The target is an acetyltransferase from Staphylococcaceae.

Target sequence: MLPDSTIYVYYADNQIIGFAGLYEQYIAGIFITDNYRNKGRGRLILERLKTDYSVLNLHVYEKNEGATRFYTKHHFEIRSKEFEEATQEYEYLMEWSSN

Starting nanobody (VHH), numbered sequentially along the chain: QVQLQESGGGLVQPGSSLRLSCAASGFTPSVDSMHWVRQAPGKGPEWVSSINLYSGDTNYATSVKGRFSISRDNPSKTLYLQMNSLRPEDSAVYYCAAREVIPGDNVIIIKFYRGQGTQVTVSS

Structure prediction before any mutation:
Amino acid sequence: MLPDSTIYVYYADNQIIGFAGLYEQYIAGIFITDNYRNKGRGRLILERLKTDYSVLNLHVYEKNEGATRFYTKHHFEIRSKEFEEATQEYEYLMEWSSN
Amino acid sequence: QVQLQESGGGLVQPGSSLRLSCAASGFTPSVDSMHWVRQAPGKGPEWVSSINLYSGDTNYATSVKGRFSISRDNPSKTLYLQMNSLRPEDSAVYYCAAREVIPGDNVIIIKFYRGQGTQVTVSS
């Protein structure tokens, strides 16, 4: 089964500054270019997604503490913790909802 | 809402021809291309062909060039895939897909829509 997918391409100054890929409400990835990291651009991407979705979810590796802090700051909550056999790493399922 | 429904699949012998159709509705001007994608059992999806809805440009996967032809009836907005000289390896579920590109101030949103698919089986 081929899921519907959505790609948000963000730009400023006629340059691509980042993108977000989603399957339904699932965020498969967010990428920000080096020049725009730490300038609040991750927040802008999440704020735009929240205007278009009522629920968003994603996975973050437990060891990626920066990502966990970032999503928690933006009102995502950890729903579960799972071990991924292929990588031998623990992952958090994190979710935000407009309610 | 973009809706896509494929039809025209079936069981045919090797060397036969078949024409798939895709009824499309709910398109906005931001839908700029349509595609055929196929998926055989136990395999990942394989892009087959595309048509740009504004330029009319078509593209084909190497595996089908010279045998398949994509076209669109502009008034009815129906997409077709003419499949000639069919081979057993062409057996798959064929999906119709559409790409929507929504412009914005600081963001471009690209959406992909697909139908439920139609089965094509090429067997003796």

All structures and binding outcomes here are computed predictions, not measurements.

## Variant 1: K111->R

K111, in the binder's CDR3 loop, rests against target T6. Changing it to arginine is predicted to be advantageous, and this variant becomes the current lead.

R111 keeps the T6 contact and also reaches target P3. New backbone hydrogen bonds join binder V2 to target M1 and binder F112 to target D4. Binder Y113 picks up target M1, while binder R114 stops packing against target L2. The longer side chain may help settle the target's N-terminal segment against the nanobody.

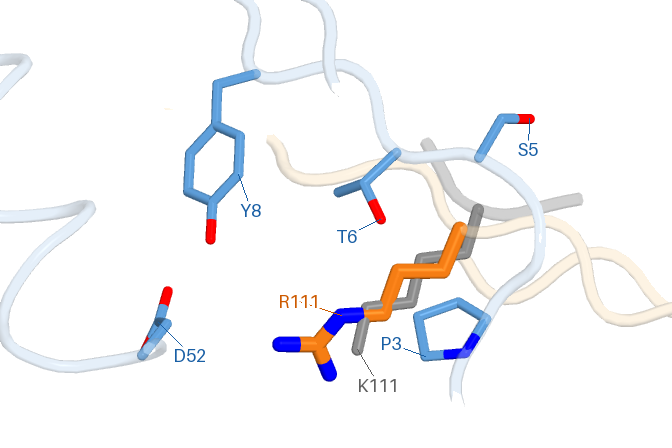
K111->R near target P3, T6 and Y8, with the old side chain in gray, the new one in orange and target residues in blue. Dashes in these pictures mark polar contacts in a single prediction; some don't hold up in repeat predictions, and the text doesn't count them.

## Variant 2: I110->M

Binder I110, also in CDR3, pairs with target I7 through a backbone hydrogen bond. With methionine here, predicted binding is essentially unchanged, so the current lead keeps I110.

The hydrogen bond survives, and binder M110 and F112 both come to lie against I7. That extra packing brings no clear benefit, which suggests that this position contributes mostly through its main chain.

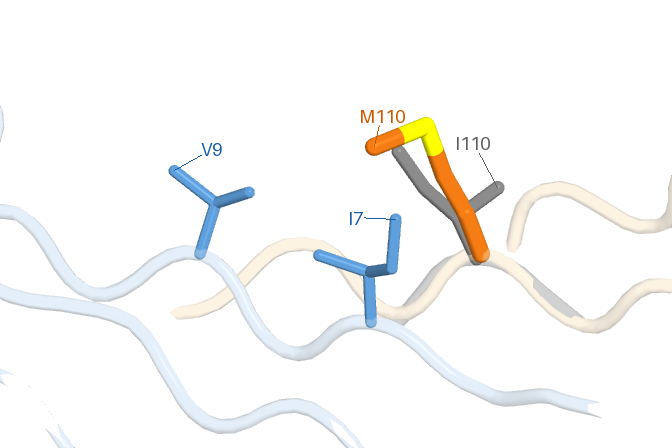
I110->M beside target I7 and V9.

## Variant 3: R111->K and F112->Y

In the current lead, R111 touches target P3 and T6, and the F112 backbone bonds to target D4 and S5. The double mutation is predicted to be tolerated, but it is not carried forward.

K111 retains only T6, and Y112 only S5. The target's M1 and L2 trade partners, losing contacts with binder V2 and Y113 and gaining others with framework P45, Y95 and R114. These replacements might explain why returning to lysine costs so little here, although the two mutations are not separated.

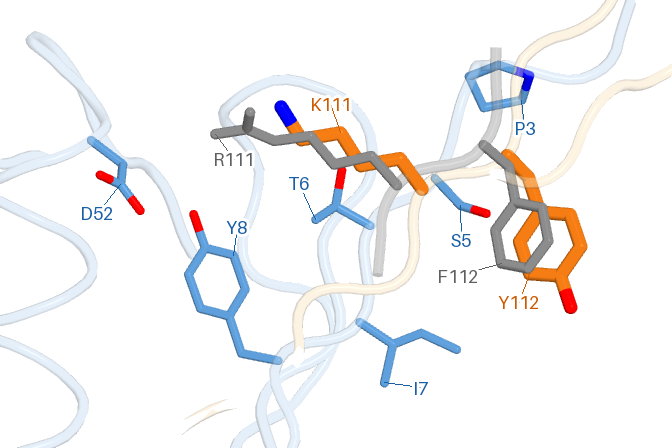
R111->K and F112->Y with target P3, S5, T6 and I7.

## Variant 4: G104->E and V107->L

Earlier in CDR3, G104 has no stable contact with the target, while V107 sits against target Y8 and Y10. Together the mutations improve predicted binding, and both join the current lead.

E104 forms a salt bridge with R48 on a target helix. L107 keeps both tyrosines and adds target V9. Either the charge pairing or a fuller hydrophobic fit could be responsible, and this variant cannot divide the credit.

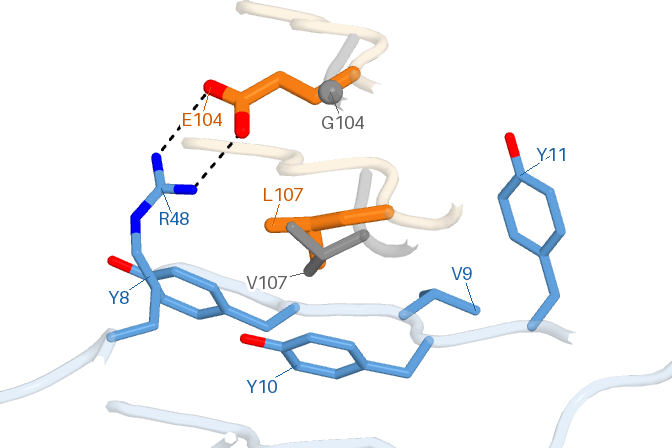
G104->E and V107->L among target Y8, V9, Y10, Y11 and R48.

## Variant 5: D105->P

D105 is a CDR3 residue with no lasting partner on the target. By the model, the proline variant is more likely to bind, and it takes over as the current lead.

P105 has no lasting partner either, and binder L107 loses its contact with target V9, so the contacts do not explain the gain. Proline restricts the backbone and may hold the loop in a suitable shape. Removing a negative charge next to binder E104 could also matter.

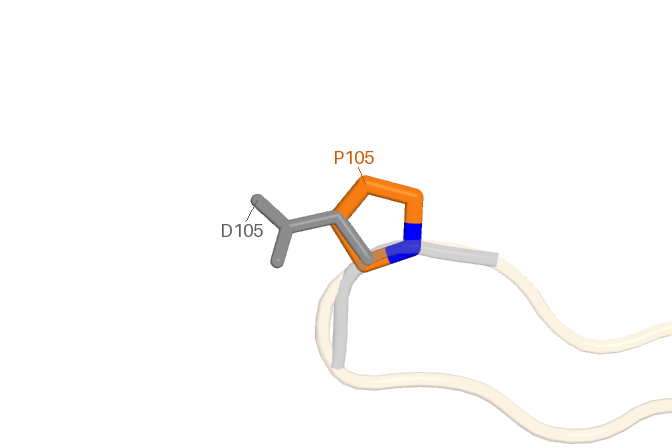
D105->P in the binder's CDR3, with no target residue near enough to show.

## Variant 6: Y113->K

At the end of CDR3, Y113 lies across target M1, L2 and P3. Lysine is predicted to be damaging, and the tyrosine stays.

K113 turns to target D4 and makes a salt bridge. Meanwhile binder R111 loses target P3, and D4 loses its backbone bond to binder F112 and its packing with binder R114. Target L2 finds framework P45, Y95 and R114. The new charge pair apparently cannot replace a broad aromatic surface under the target's N-terminus.

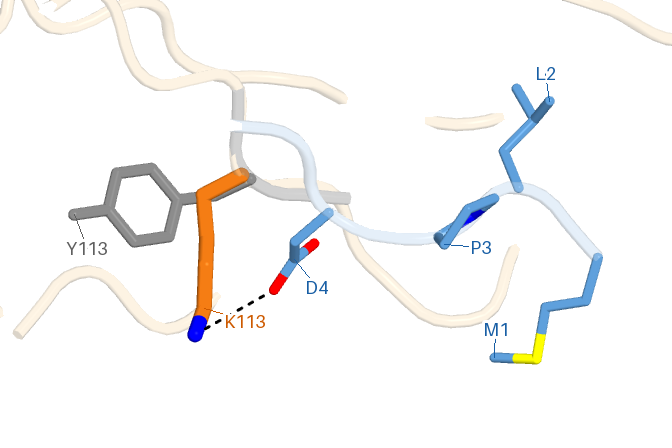
Y113->K alongside target M1, L2, P3 and D4.

## Variant 7: R111->L and Y113->I

Binder R111 contacts target P3 and T6, and binder Y113 covers target M1 through P3. Swapping both for aliphatic residues greatly reduces predicted binding, and neither mutation is kept.

The nanobody shifts on the target. L111 holds only T6, I113 just grazes target D4, and the backbone bond from binder F112 to D4 disappears. Hydrophobicity alone seems insufficient to hold this end of the interface, though either mutation could account for most of the loss.

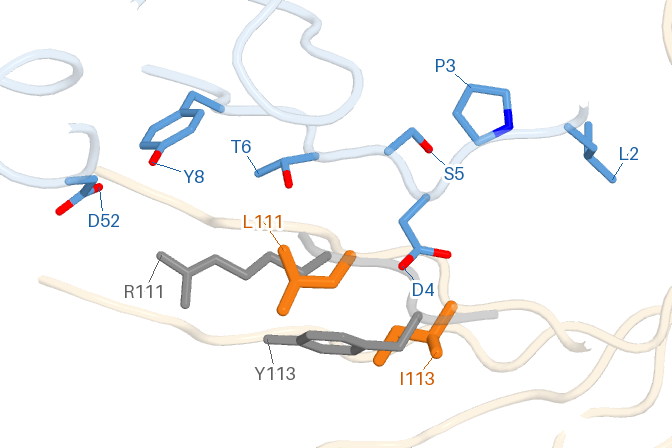
R111->L and Y113->I near target L2, P3, D4 and T6.

## Variant 8: I109->W

I109, midway along the binder's CDR3 strand, leans on target Y8. The tryptophan variant is far less likely to bind, by the model, so the current lead stands.

No reliable bound arrangement emerges, which leaves no new contacts to interpret. One plausible reason is that the large indole ring does not fit beside Y8 without pushing the paired strands apart.

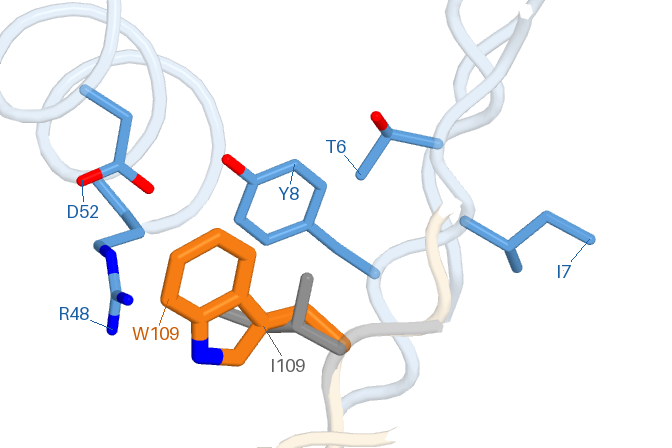
I109->W with target T6, Y8, R48 and D52.

## Variant 9: F112->Y

Binder F112 makes backbone hydrogen bonds with target D4 and S5, and this time it is mutated alone. Predicted binding stays about level, and the current lead retains phenylalanine.

Y112 preserves the same bonds, as one might expect when a main-chain interaction meets a conservative side-chain change. This also suggests that the hydroxyl alone did not cause the loss of the D4 bond in variant 3.

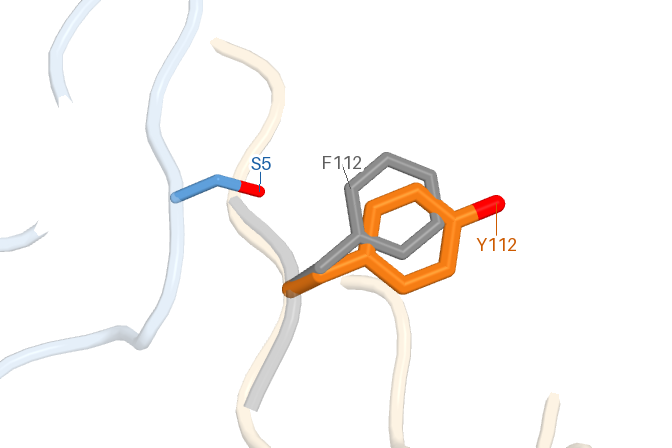
F112->Y next to target S5.

## Variant 10: N106->Y

N106 in CDR3 is hydrogen bonded, backbone to backbone, with target Y11. Tyrosine is predicted to be tolerated without a clear gain, so N106 remains.

Y106 makes the same bond and adds no other contact. Since a small amide and a large aromatic fare alike, the side chain probably has little role in the interface.

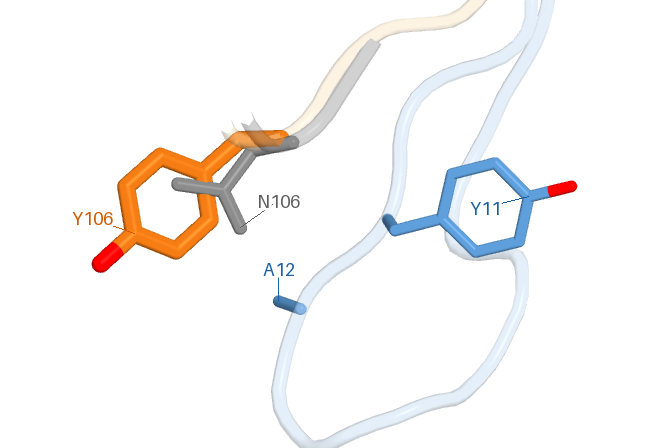
N106->Y beside target Y11 and A12.

## Variant 11: L107->Y

Binder L107 nestles against target Y8 and Y10. Putting a tyrosine here is predicted to be severely damaging, and leucine is retained.

Y107 still touches both target rings and now reaches target R48, so no lost contact accounts for the drop. The larger, more rigid side chain may fit poorly or crowd the arginine that pairs with binder E104. Touching more of the target need not mean fitting it better.

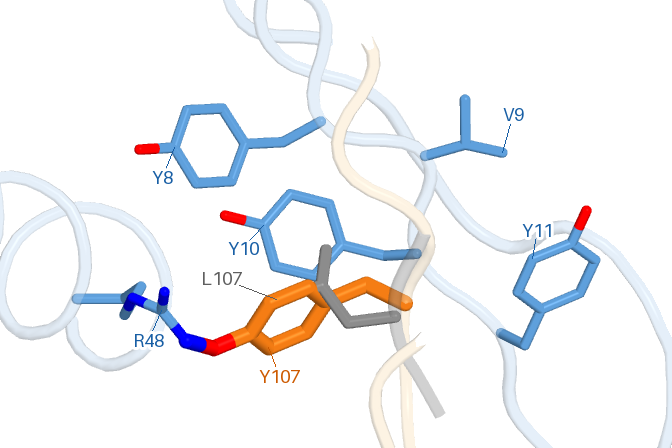
L107->Y among target Y8, Y10 and R48.

## Variant 12: I110->W

Binder I110 meets the target through its backbone bond with I7. Predicted binding is reduced with tryptophan, leaving the current lead as it is.

W110 keeps that bond and adds side-chain contact with I7, as methionine does, but binder Y113 loses target L2. The position seems able to take a flexible chain, whereas a bulky ring may disturb packing farther along the strand.

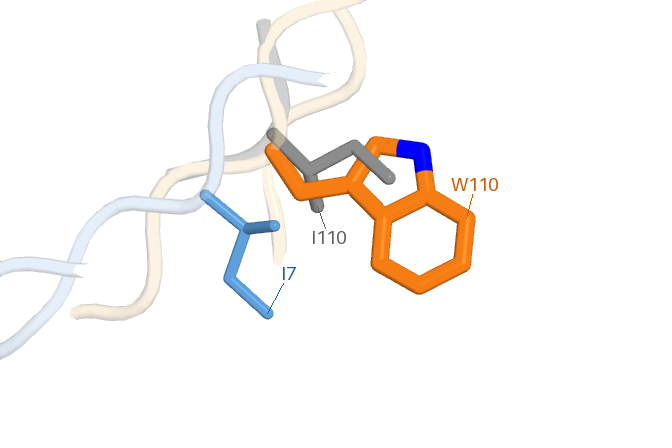
I110->W against target I7.

## Variant 13: I108->V

In CDR3, I108 bonds to the backbone of target V9 and sets its side chain against target Y11. By the model, the valine variant is about as likely to bind, and it is not adopted.

V108 maintains both interactions. Valine and isoleucine are both beta-branched and well suited to strands, so the extra carbon appears dispensable.

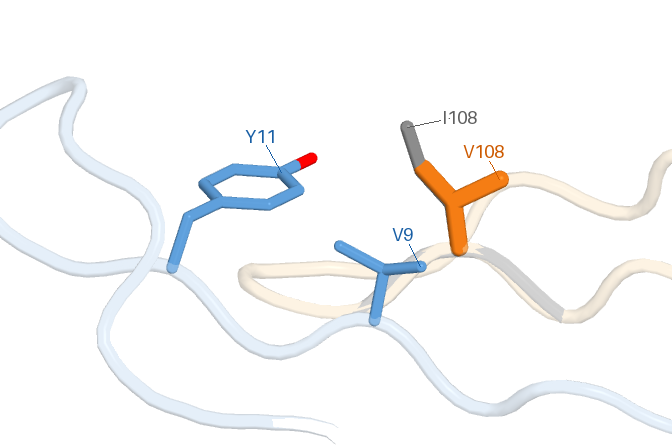
I108->V with target V9 and Y11.

## Variant 14: E104->N

In the current lead, E104 has a salt bridge with target R48 and a backbone hydrogen bond to target Y11. The neutral, shorter asparagine reduces predicted binding, so glutamate stays.

N104 only brushes R48 and lacks the Y11 bond, while binder L107 comes into contact with R48. This supports a contribution from the glutamate, probably through both charge and reach. It does not settle whether V107->L also helps in variant 4.

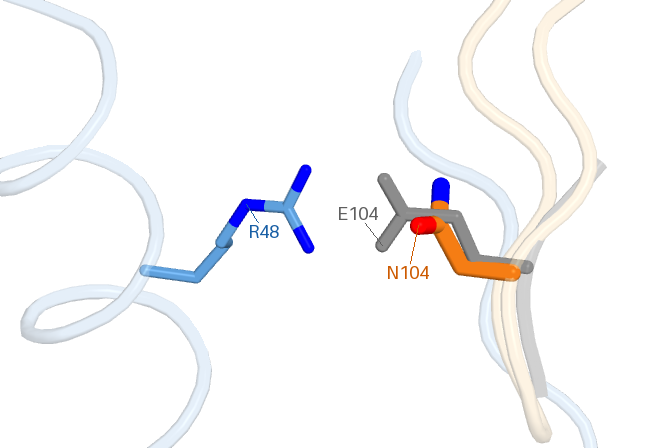
E104->N near target R48.

## Variant 15: I108->T and I109->P

Binder I108 pairs with target V9 and touches target Y11, and its neighbor I109 contacts target Y8. Predicted binding falls sharply with these mutations, and both are dropped.

T108 keeps the backbone bond but loses Y11, while P109 still meets Y8. Binder L107 gains target R48, and binder R111 forms a salt bridge with target D52 while approaching the like-charged R48. Proline may strain the strand, and polar threonine may weaken its hydrophobic packing, but their effects cannot be told apart.

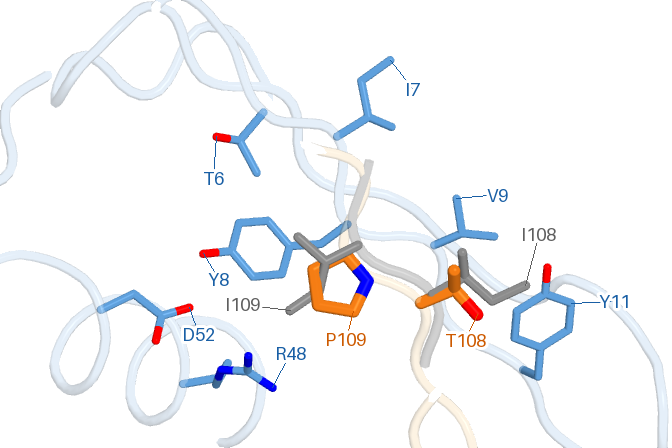
I108->T and I109->P with target Y8, V9, Y11, R48 and D52.

## Variant 16: Y113->D

Binder Y113 supports target M1, L2 and P3. Aspartate in its place is predicted to be highly damaging, and the current lead is unchanged.

D113 gives up those contacts and sits near the negative charge of target D4. As with lysine, binder R111 loses target P3, binder F112 and R114 lose contacts with D4, and target L2 moves against the framework. Losing the ring probably hurts in both variants, with charge repulsion a likely reason that aspartate fares worse.

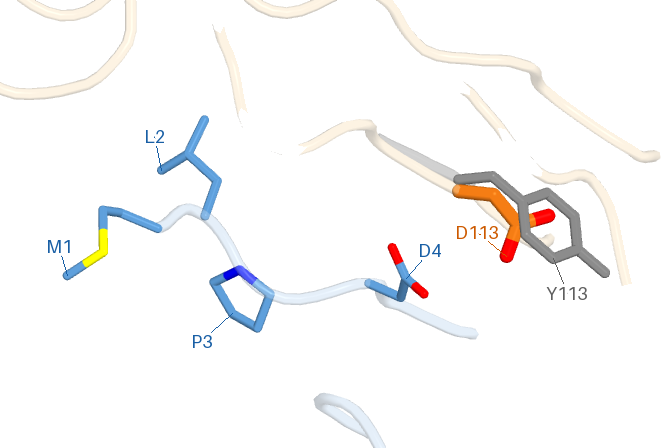
Y113->D alongside target M1, L2, P3 and D4.

## What the predictions favor

The best design overall is variant 5, which carries G104->E, D105->P, V107->L and K111->R. Its predicted binding is much improved over the start, and its interface is modelled with confidence.

Final sequence: QVQLQESGGGLVQPGSSLRLSCAASGFTPSVDSMHWVRQAPGKGPEWVSSINLYSGDTNYATSVKGRFSISRDNPSKTLYLQMNSLRPEDSAVYYCAAREVIPEPNLIIIRFYRGQGTQVTVSS

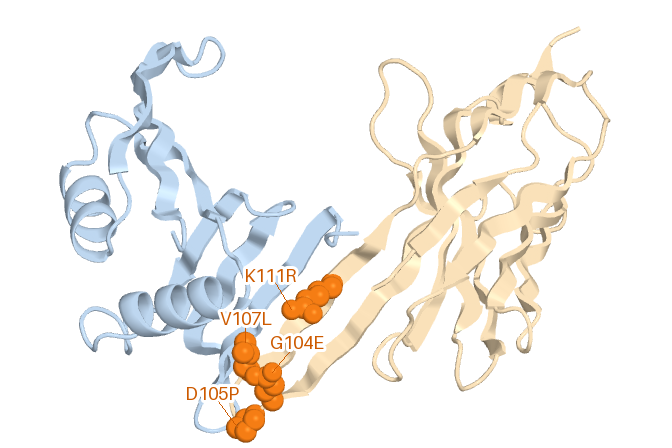
The final complex, with the target in pale blue, the binder in pale orange and side chains that differ from the start as orange spheres.

The predictions favor a CDR3 that runs as a strand alongside target D4 through Y11, with backbone hydrogen bonds from binder positions 106, 108, 110 and 112. These positions allow some variation: tyrosine at 106 or 112, valine at 108 and methionine at 110. Between them, medium-sized aliphatic side chains at 107 and 109 suit the surface formed by target Y8 and Y10.

At one end of the strand, the model prefers glutamate at binder 104 to pair with target R48, followed by proline at 105. At the other, it prefers arginine at binder 111 and tyrosine at 113 to hold the target's N-terminus.

On the binder, the predictions argue against large aromatics at 107, 109 and 110, losing the acid at 104, and combining threonine at 108 with proline at 109. They also disfavor giving up the ring at 113, especially for a negative charge beside target D4.